# Reshaping a minibinder against an HMA domain

An asparagine in a surface loop marks the binding site on this target, an HMA domain-containing protein from Pseudomonadota. Its amide can both donate and accept hydrogen bonds, and it shares the site with a histidine, a tyrosine and a pair of cysteines.

Target sequence: MYEFSIQNMTCGHCAGTVEKAIKATDPTALAKVDLPTRTAKVETTVDPATIAAAIENAGYPNSFKSL

Starting minibinder, 81 residues: SKLERIARRIKELRPKVPKEFLGPFNDALELVEEGAPDEEIEEALNGFERIVREEANSSSDDAASLREIAERISEILDELR

Here is the predicted structure of the unmutated complex.
Amino acid sequence: MYEFSIQNMTCGHCAGTVEKAIKATDPTALAKVDLPTRTAKVETTVDPATIAAAIENAGYPNSFKSL
Amino acid sequence: SKLERIARRIKELRPKVPKEFLGPFNDALELVEEGAPDEEIEEALNGFERIVREEANSSSDDAASLREIAERISEILDELR
Repeated sequence: MYEFSIQNMTCGHCAGTVEKAIKATDPTALAKVDLPTRTAKVETTVDPATIAAAIENAGYPNSFKSL
Repeated sequence: SKLERIARRIKELRPKVPKEFLGPFNDALELVEEGAPDEEIEEALNGFERIVREEANSSSDDAASLREIAERISEILDELR
């Protein structure tokens, strides 16, 4: 499981965009986005760097760590 | 229409928007272009204005440009309300 810290994710639609980017990368991923802390917890078998790139391509600078 | 005019005003700001803010900027523009409910548009624009003003207040070299962007967004929010 990984936690992504997502910059400038300010609204529900923004969180939806991030969630869609994660699911497009790994349709089997389980993602829980927490808007107040601007984080996403993702269970995935895909390399988290690939997910980070997808979120970045959606317009959201981000970083991640293993939990 | 009102939303078409608002979308045009938002699009005019894009060249001035720093790269790190393009996500929330494009998301707000998308909501306007799709004709989303006013409250969803307002939430997105309020969020965008807030992060832009925060950056301007952090002693950015671009503070004046960022405040101008925030002011244009504030005017759009008044039009929406």

All structures and binding effects here were computed rather than measured, and may be mistaken. Each trial applied several edits to the working design, the best binder up to that point.

## Helix 3 and the cysteine loop

The first trial was A28L+E43R+G47I. Binder Glu43 rested against target Cys11, Gly47 grazed target Thr10, and Ala28 had no lasting contact. Predicted affinity was lower than that of the starting design. No reliable complex emerged, perhaps because larger side chains on helix 3 crowded the target loop.

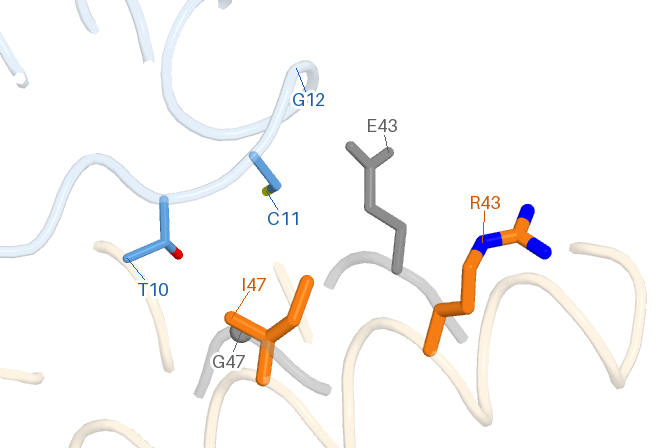
G47I and E43R near target Thr10, Cys11 and Gly12, with old side chains gray, new ones orange and target residues blue. These views use one predicted model apiece and draw its polar contacts as dashes; the text counts only contacts that most of the models share.

E20K+E43S+G47K changed the same helix 3 positions along with binder Glu20, which had a backbone hydrogen bond to target Asn8. These edits were predicted to disfavor binding. Placement was again uncertain, suggesting that position 47 had little room or that Glu43 was hard to replace.

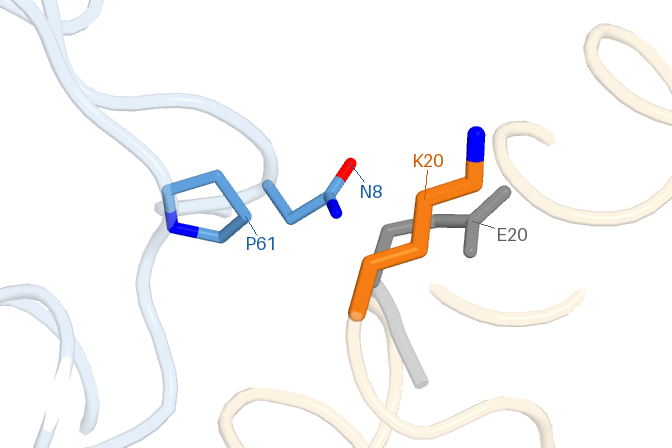
E20K beside target Asn8 and Pro61.

## The start of helix 2

In P24S+D27Y, the binder's old Pro24 lay against target Asn8 and Tyr60, while its Asp27 touched target His13, Cys14 and Thr17 and hydrogen-bonded to Thr17 and Tyr60. Carrying these edits, the binder formed a weaker predicted interaction. It found no convincing position, possibly because tyrosine was too large for the space.

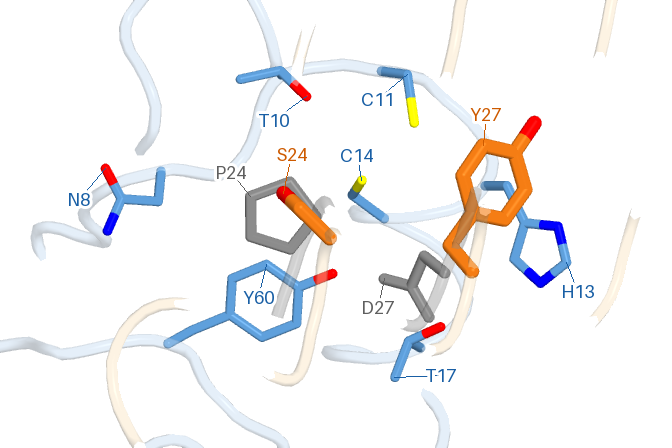
D27Y and P24S among target Asn8, His13, Cys14, Thr17 and Tyr60.

L22M+P24N replaced that proline again, together with binder Leu22, which brushed target Gly59. This variant was predicted to engage the target far more strongly and became the working design. Met22 remained peripheral, but Asn24 hydrogen-bonded to the backbone of target Asn8, while Asp27 drew away from target Cys14. The new bond was the likelier cause, since asparagine offers a donor that proline lacks.

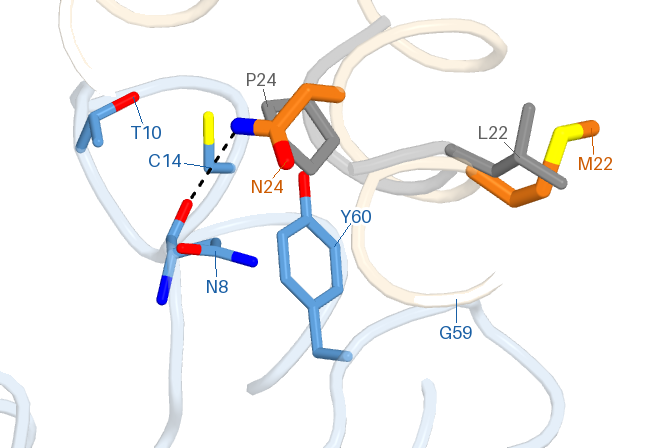
P24N and L22M with target Asn8, Thr10, Gly59 and Tyr60.

## Around target Asn8

E20Q+E49R+R50M+I51V followed. Binder Glu20 had its backbone bond to target Asn8, Glu49 had no steady partner, Arg50 skimmed target Thr10, and Ile51 leaned on both target residues. For predicted binding, the set was beneficial, and it was carried forward. Gln20 kept the bond, Met50 settled against target Thr10, and Val51 retained target Asn8. Better packing at position 50 may have helped, as may removing a positive charge that originally lay near target Arg38.

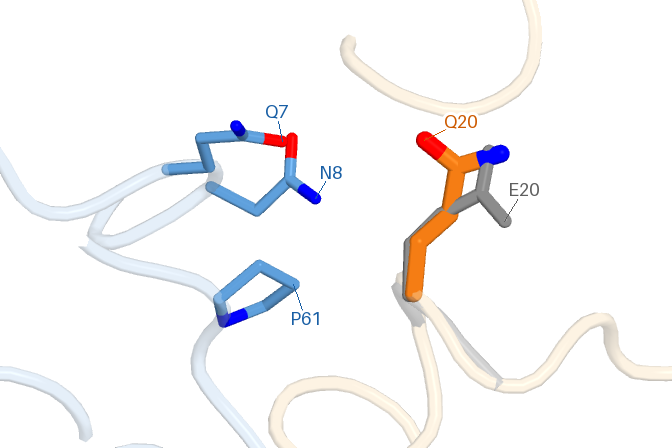
E20Q beside target Gln7, Asn8 and Pro61.

F25H+E79V altered binder residues in helices 2 and 4, neither in steady contact with the target. It left an about equally good binder in the prediction and was not kept. The new residues did not reach the target either, which probably explained the indifference.

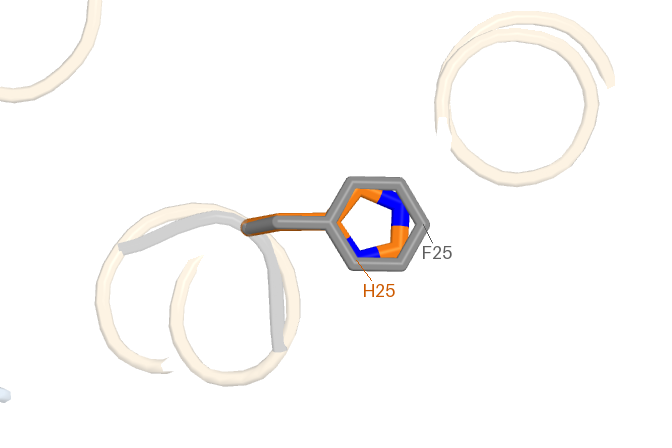
F25H, with no target residue close enough to be drawn.

N24P+E39A+E54A exchanged binder Asn24, bonded to the backbone of target Asn8, along with the noncontacting Glu39 and Glu54, which grazed target Arg38. Computed affinity was far lower than that of the working design. Pro24 again lay against target Asn8 and Tyr60, Asp27 regained target Cys14, and neither alanine made contact. The restored packing apparently could not replace the hydrogen bond.

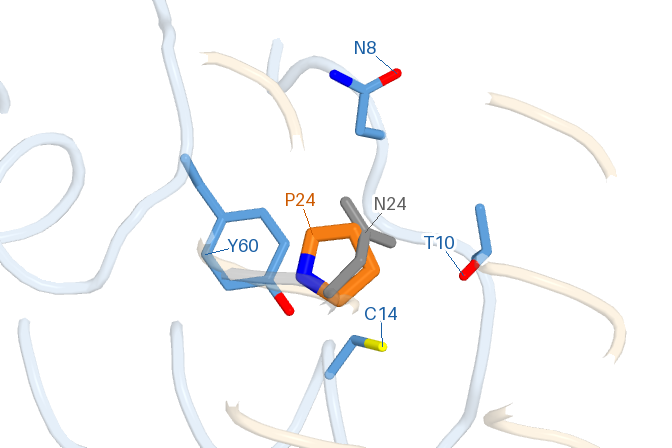
N24P with target Asn8, Thr10, Cys14 and Tyr60.

F21W+G23N+E30D involved binder Phe21, which rested on target Asn8; Gly23, whose backbone bonded to target Gly59 and Tyr60; and Glu30, which hydrogen-bonded to target His13. The edits were predicted to disfavor binding strongly. No dependable arrangement remained. Glycine lets backbones approach closely, so a side chain at 23 may have forced them apart, although either other edit could have contributed.

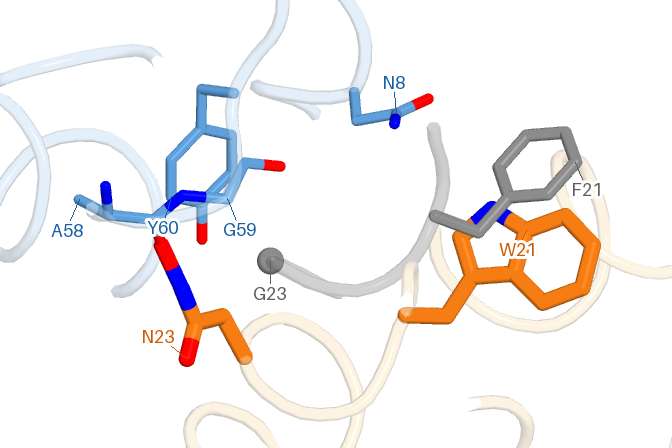
G23N and F21W near target Asn8, Ala58, Gly59 and Tyr60.

## Facing target His13 and Thr17

Before F21N+D27Y+A44L+V51T, binder Phe21 and Val51 lay against target Asn8, Asp27 engaged target His13, Thr17 and Tyr60, and Ala44 just reached target Cys11. With these edits, the binder formed a much weaker modelled interaction and could not be placed reliably. Crowding by tyrosine or leucine and the loss of nonpolar packing were both plausible causes.

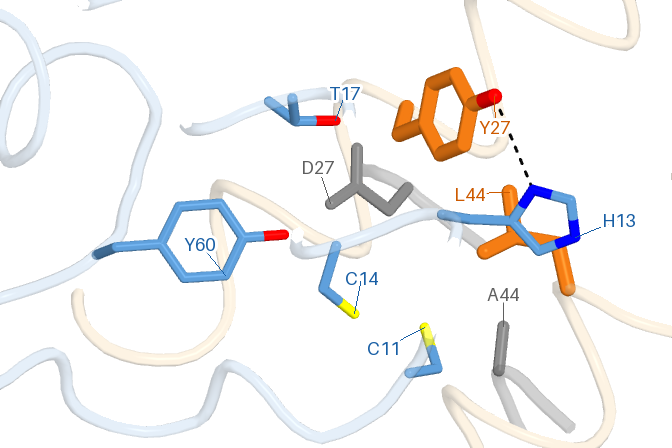
D27Y and A44L near target Cys11, His13, Thr17 and Tyr60.

Q20V+D27N changed binder Gln20, with its backbone bond to target Asn8, and neutralized Asp27, the partner of target Thr17 and Tyr60. The variant was predicted to engage the target far less strongly. Yet those bonds survived, Val20 gained packing with target Pro61, and Asn24 bonded to target Thr10. Asn27 shifted its packing from target Thr17 to Cys14, and Met50 loosened from target Thr10. These contacts did not explain so large a drop.

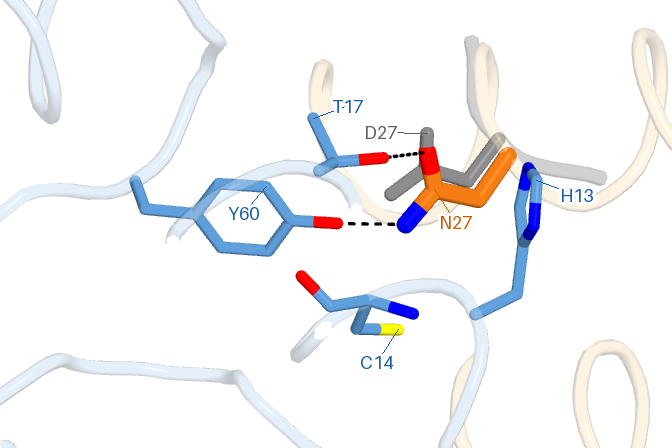
D27N facing target His13, Cys14, Thr17 and Tyr60.

R9M+D27A+G35A trimmed the same hydrogen-bonding aspartate and altered binder Arg9 and Gly35, both outside the interface. For binding, the combination was computed to be beneficial, and it became the working design. Ala27 touched only target His13, Asn24 gained a bond to target Thr10, and Met50 eased away from that threonine. Burying a carboxylate may have cost more in lost hydration than its hydrogen bonds repaid, though the distant edits could also have mattered.

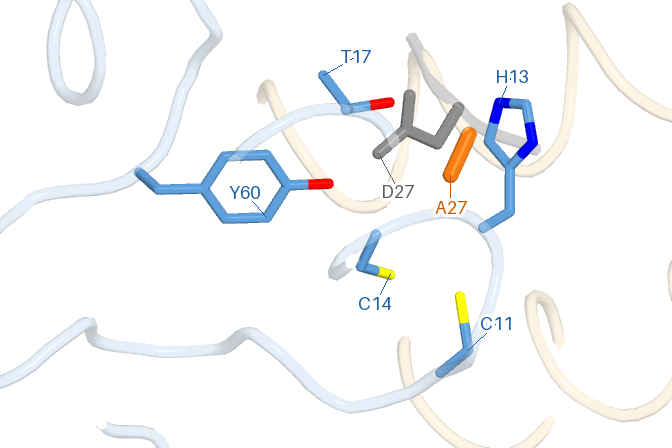
D27A facing target His13, Cys14, Thr17 and Tyr60.

A27W+M50D replaced binder Ala27, against target His13, and Met50, lightly touching target Thr10 and Arg38. It left a much weaker predicted binder with no well-defined complex. Tryptophan, like tyrosine, probably needed more room than position 27 offered.

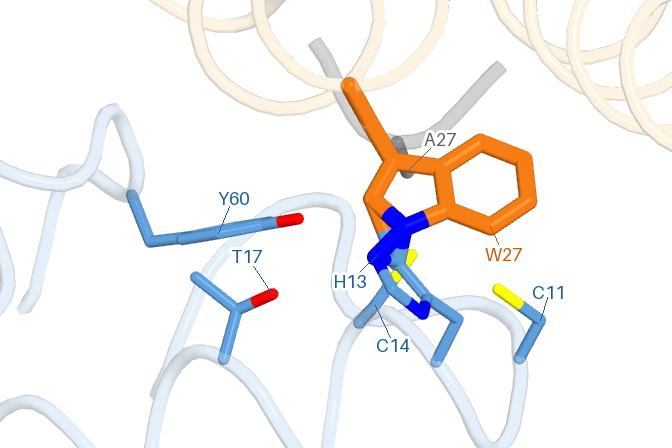
A27W near target Cys11, His13, Thr17 and Tyr60.

## Along the loop from target Asn8 to Cys11

Q20R+N24P+A27H+G47T spanned the site: binder Gln20 bonded to target Asn8, Asn24 to target Asn8 and Thr10, Ala27 met target His13, and Gly47 brushed target Thr10. Expected affinity fell far below that of the working design. The binding geometry was unresolved, plausibly because the edits removed the Asn24 bonds while adding bulk at 27 and 47.

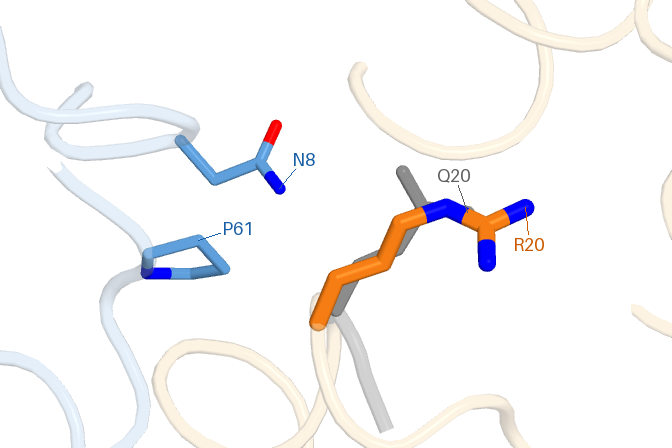
Q20R beside target Asn8 and Pro61.

In E34D+E43N+A44Q, the binder's old Glu34 skimmed target His13, while Glu43 pressed on target Cys11 and Ala44 grazed it. The edits heavily disfavored modelled binding. Gln44 took over the cysteine contact, and Asp34 and Asn43 had no steady partners. Asn24 also lost target Thr10 and Ala27 lost target His13, as though the longer residue at 44 had wedged helix 2 away.

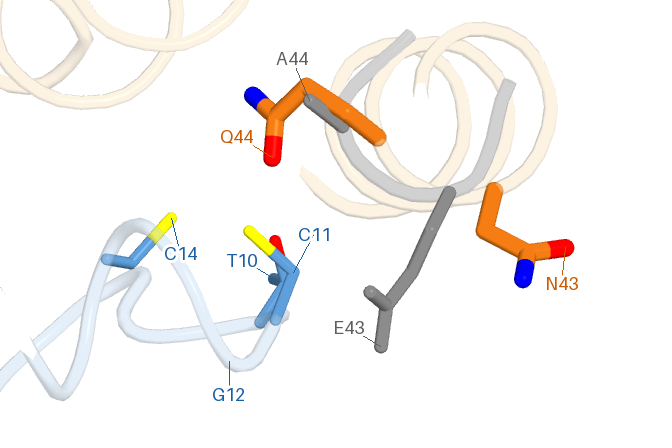
A44Q and E43N near target Thr10, Cys11, Gly12 and Cys14.

Q20R+N24P+M50K+A63D changed the binder's hydrogen-bonding Gln20 and Asn24, Met50 at the edge of target Thr10 and Arg38, and the noncontacting Ala63. So edited, the binder formed a weaker predicted interaction. Arg20 kept the backbone bond, Pro24 merely rested on target Asn8, and Lys50 approached the like-charged target Arg38. Lost bonds and repulsion probably outweighed new packing of Val51 on target Thr10 and a salt bridge from Glu54 to target Arg38.

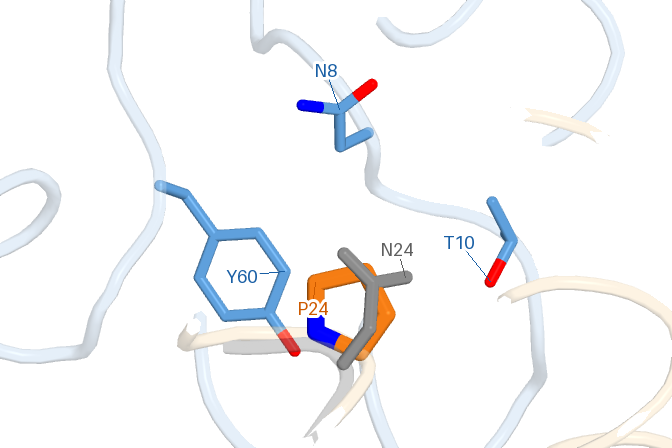
N24P with target Asn8, Thr10 and Tyr60.

Q20R+A27D replaced binder Gln20, bonded to target Asn8, and returned aspartate to where Ala27 met target His13. The variant was computed to engage the target less strongly. Arg20 preserved its bond and Asp27 recovered those to target Thr17 and Tyr60. Met50 again lay against target Thr10, but Asn24 lost its bond there. This mirrored the earlier alanine edit, suggesting that aspartate at 27 kept Asn24 from its best position.

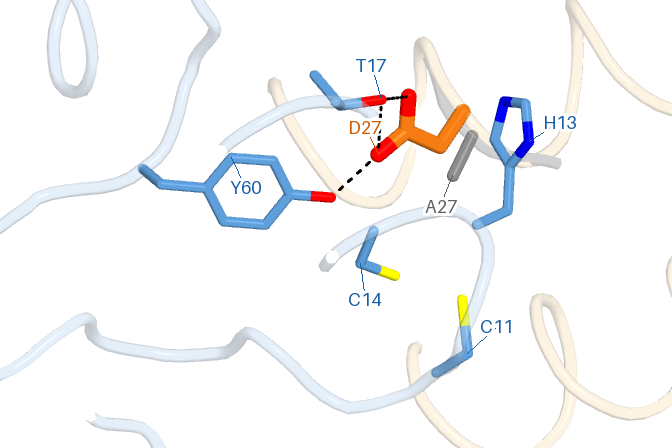
A27D facing target His13, Cys14, Thr17 and Tyr60.

Q20R+E43R+V51K put positive charges at binder Gln20 and Val51, both contacting target Asn8, and at Glu43, against target Cys11. For predicted binding, this was very harmful. No trustworthy complex formed, perhaps because long, charged side chains fitted poorly at packing positions 43 and 51.

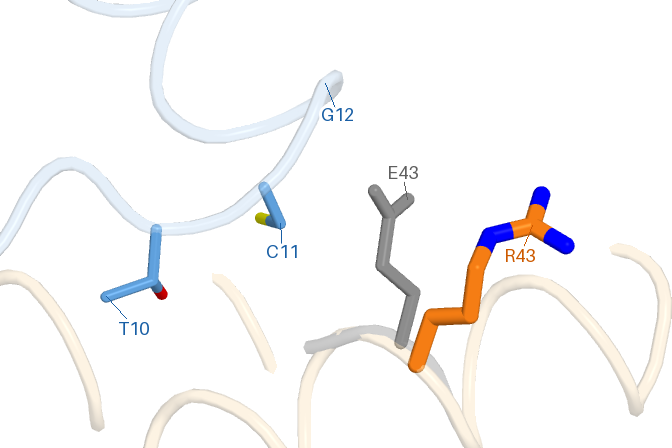
E43R near target Thr10, Cys11 and Gly12, with the variant laid onto the earlier design's pose.

## The interface as a whole

The best design overall carried R9M+E20Q+L22M+P24N+D27A+G35A+E49R+R50M+I51V. It was predicted to bind far better than the start, with a confidently modelled interface.

Final sequence: SKLERIARMIKELRPKVPKQFMGNFNAALELVEEAAPDEEIEEALNGFRMVVREEANSSSDDAASLREIAERISEILDELR

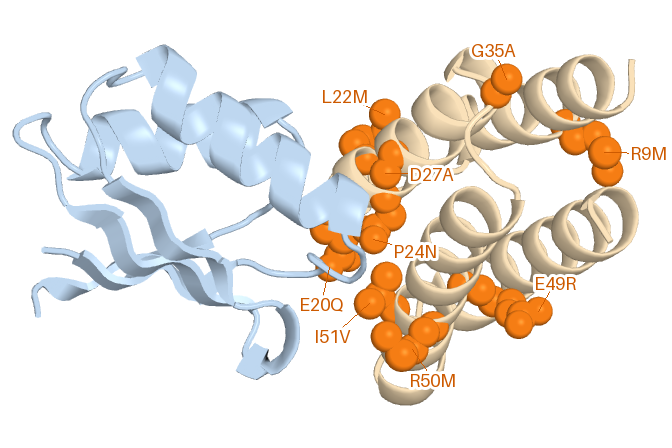
The final complex, with the target pale blue, the binder pale orange and side chains that differ from the start as orange spheres.

No edit was tested alone, so preferences at single positions remain inferences. The predictions favored a binder anchored at the start of helix 2, with Gly23 bringing its backbone against target Gly59 and Tyr60, and Asn24 hydrogen-bonding to target Asn8 and Thr10. Opposite target His13, they favored a small, nonpolar Ala27, supported by packing from Leu31 and a hydrogen bond from Glu30. The binder's nonpolar Phe21 and Val51 and a backbone bond at Gln20 held target Asn8, while Glu43 covered target Cys11.

In the binder, the predictions argued against proline at 24, aromatic rings or a return to aspartate at 27, added bulk at 23, 44 and 47, and positive charge at 43, 50 and 51.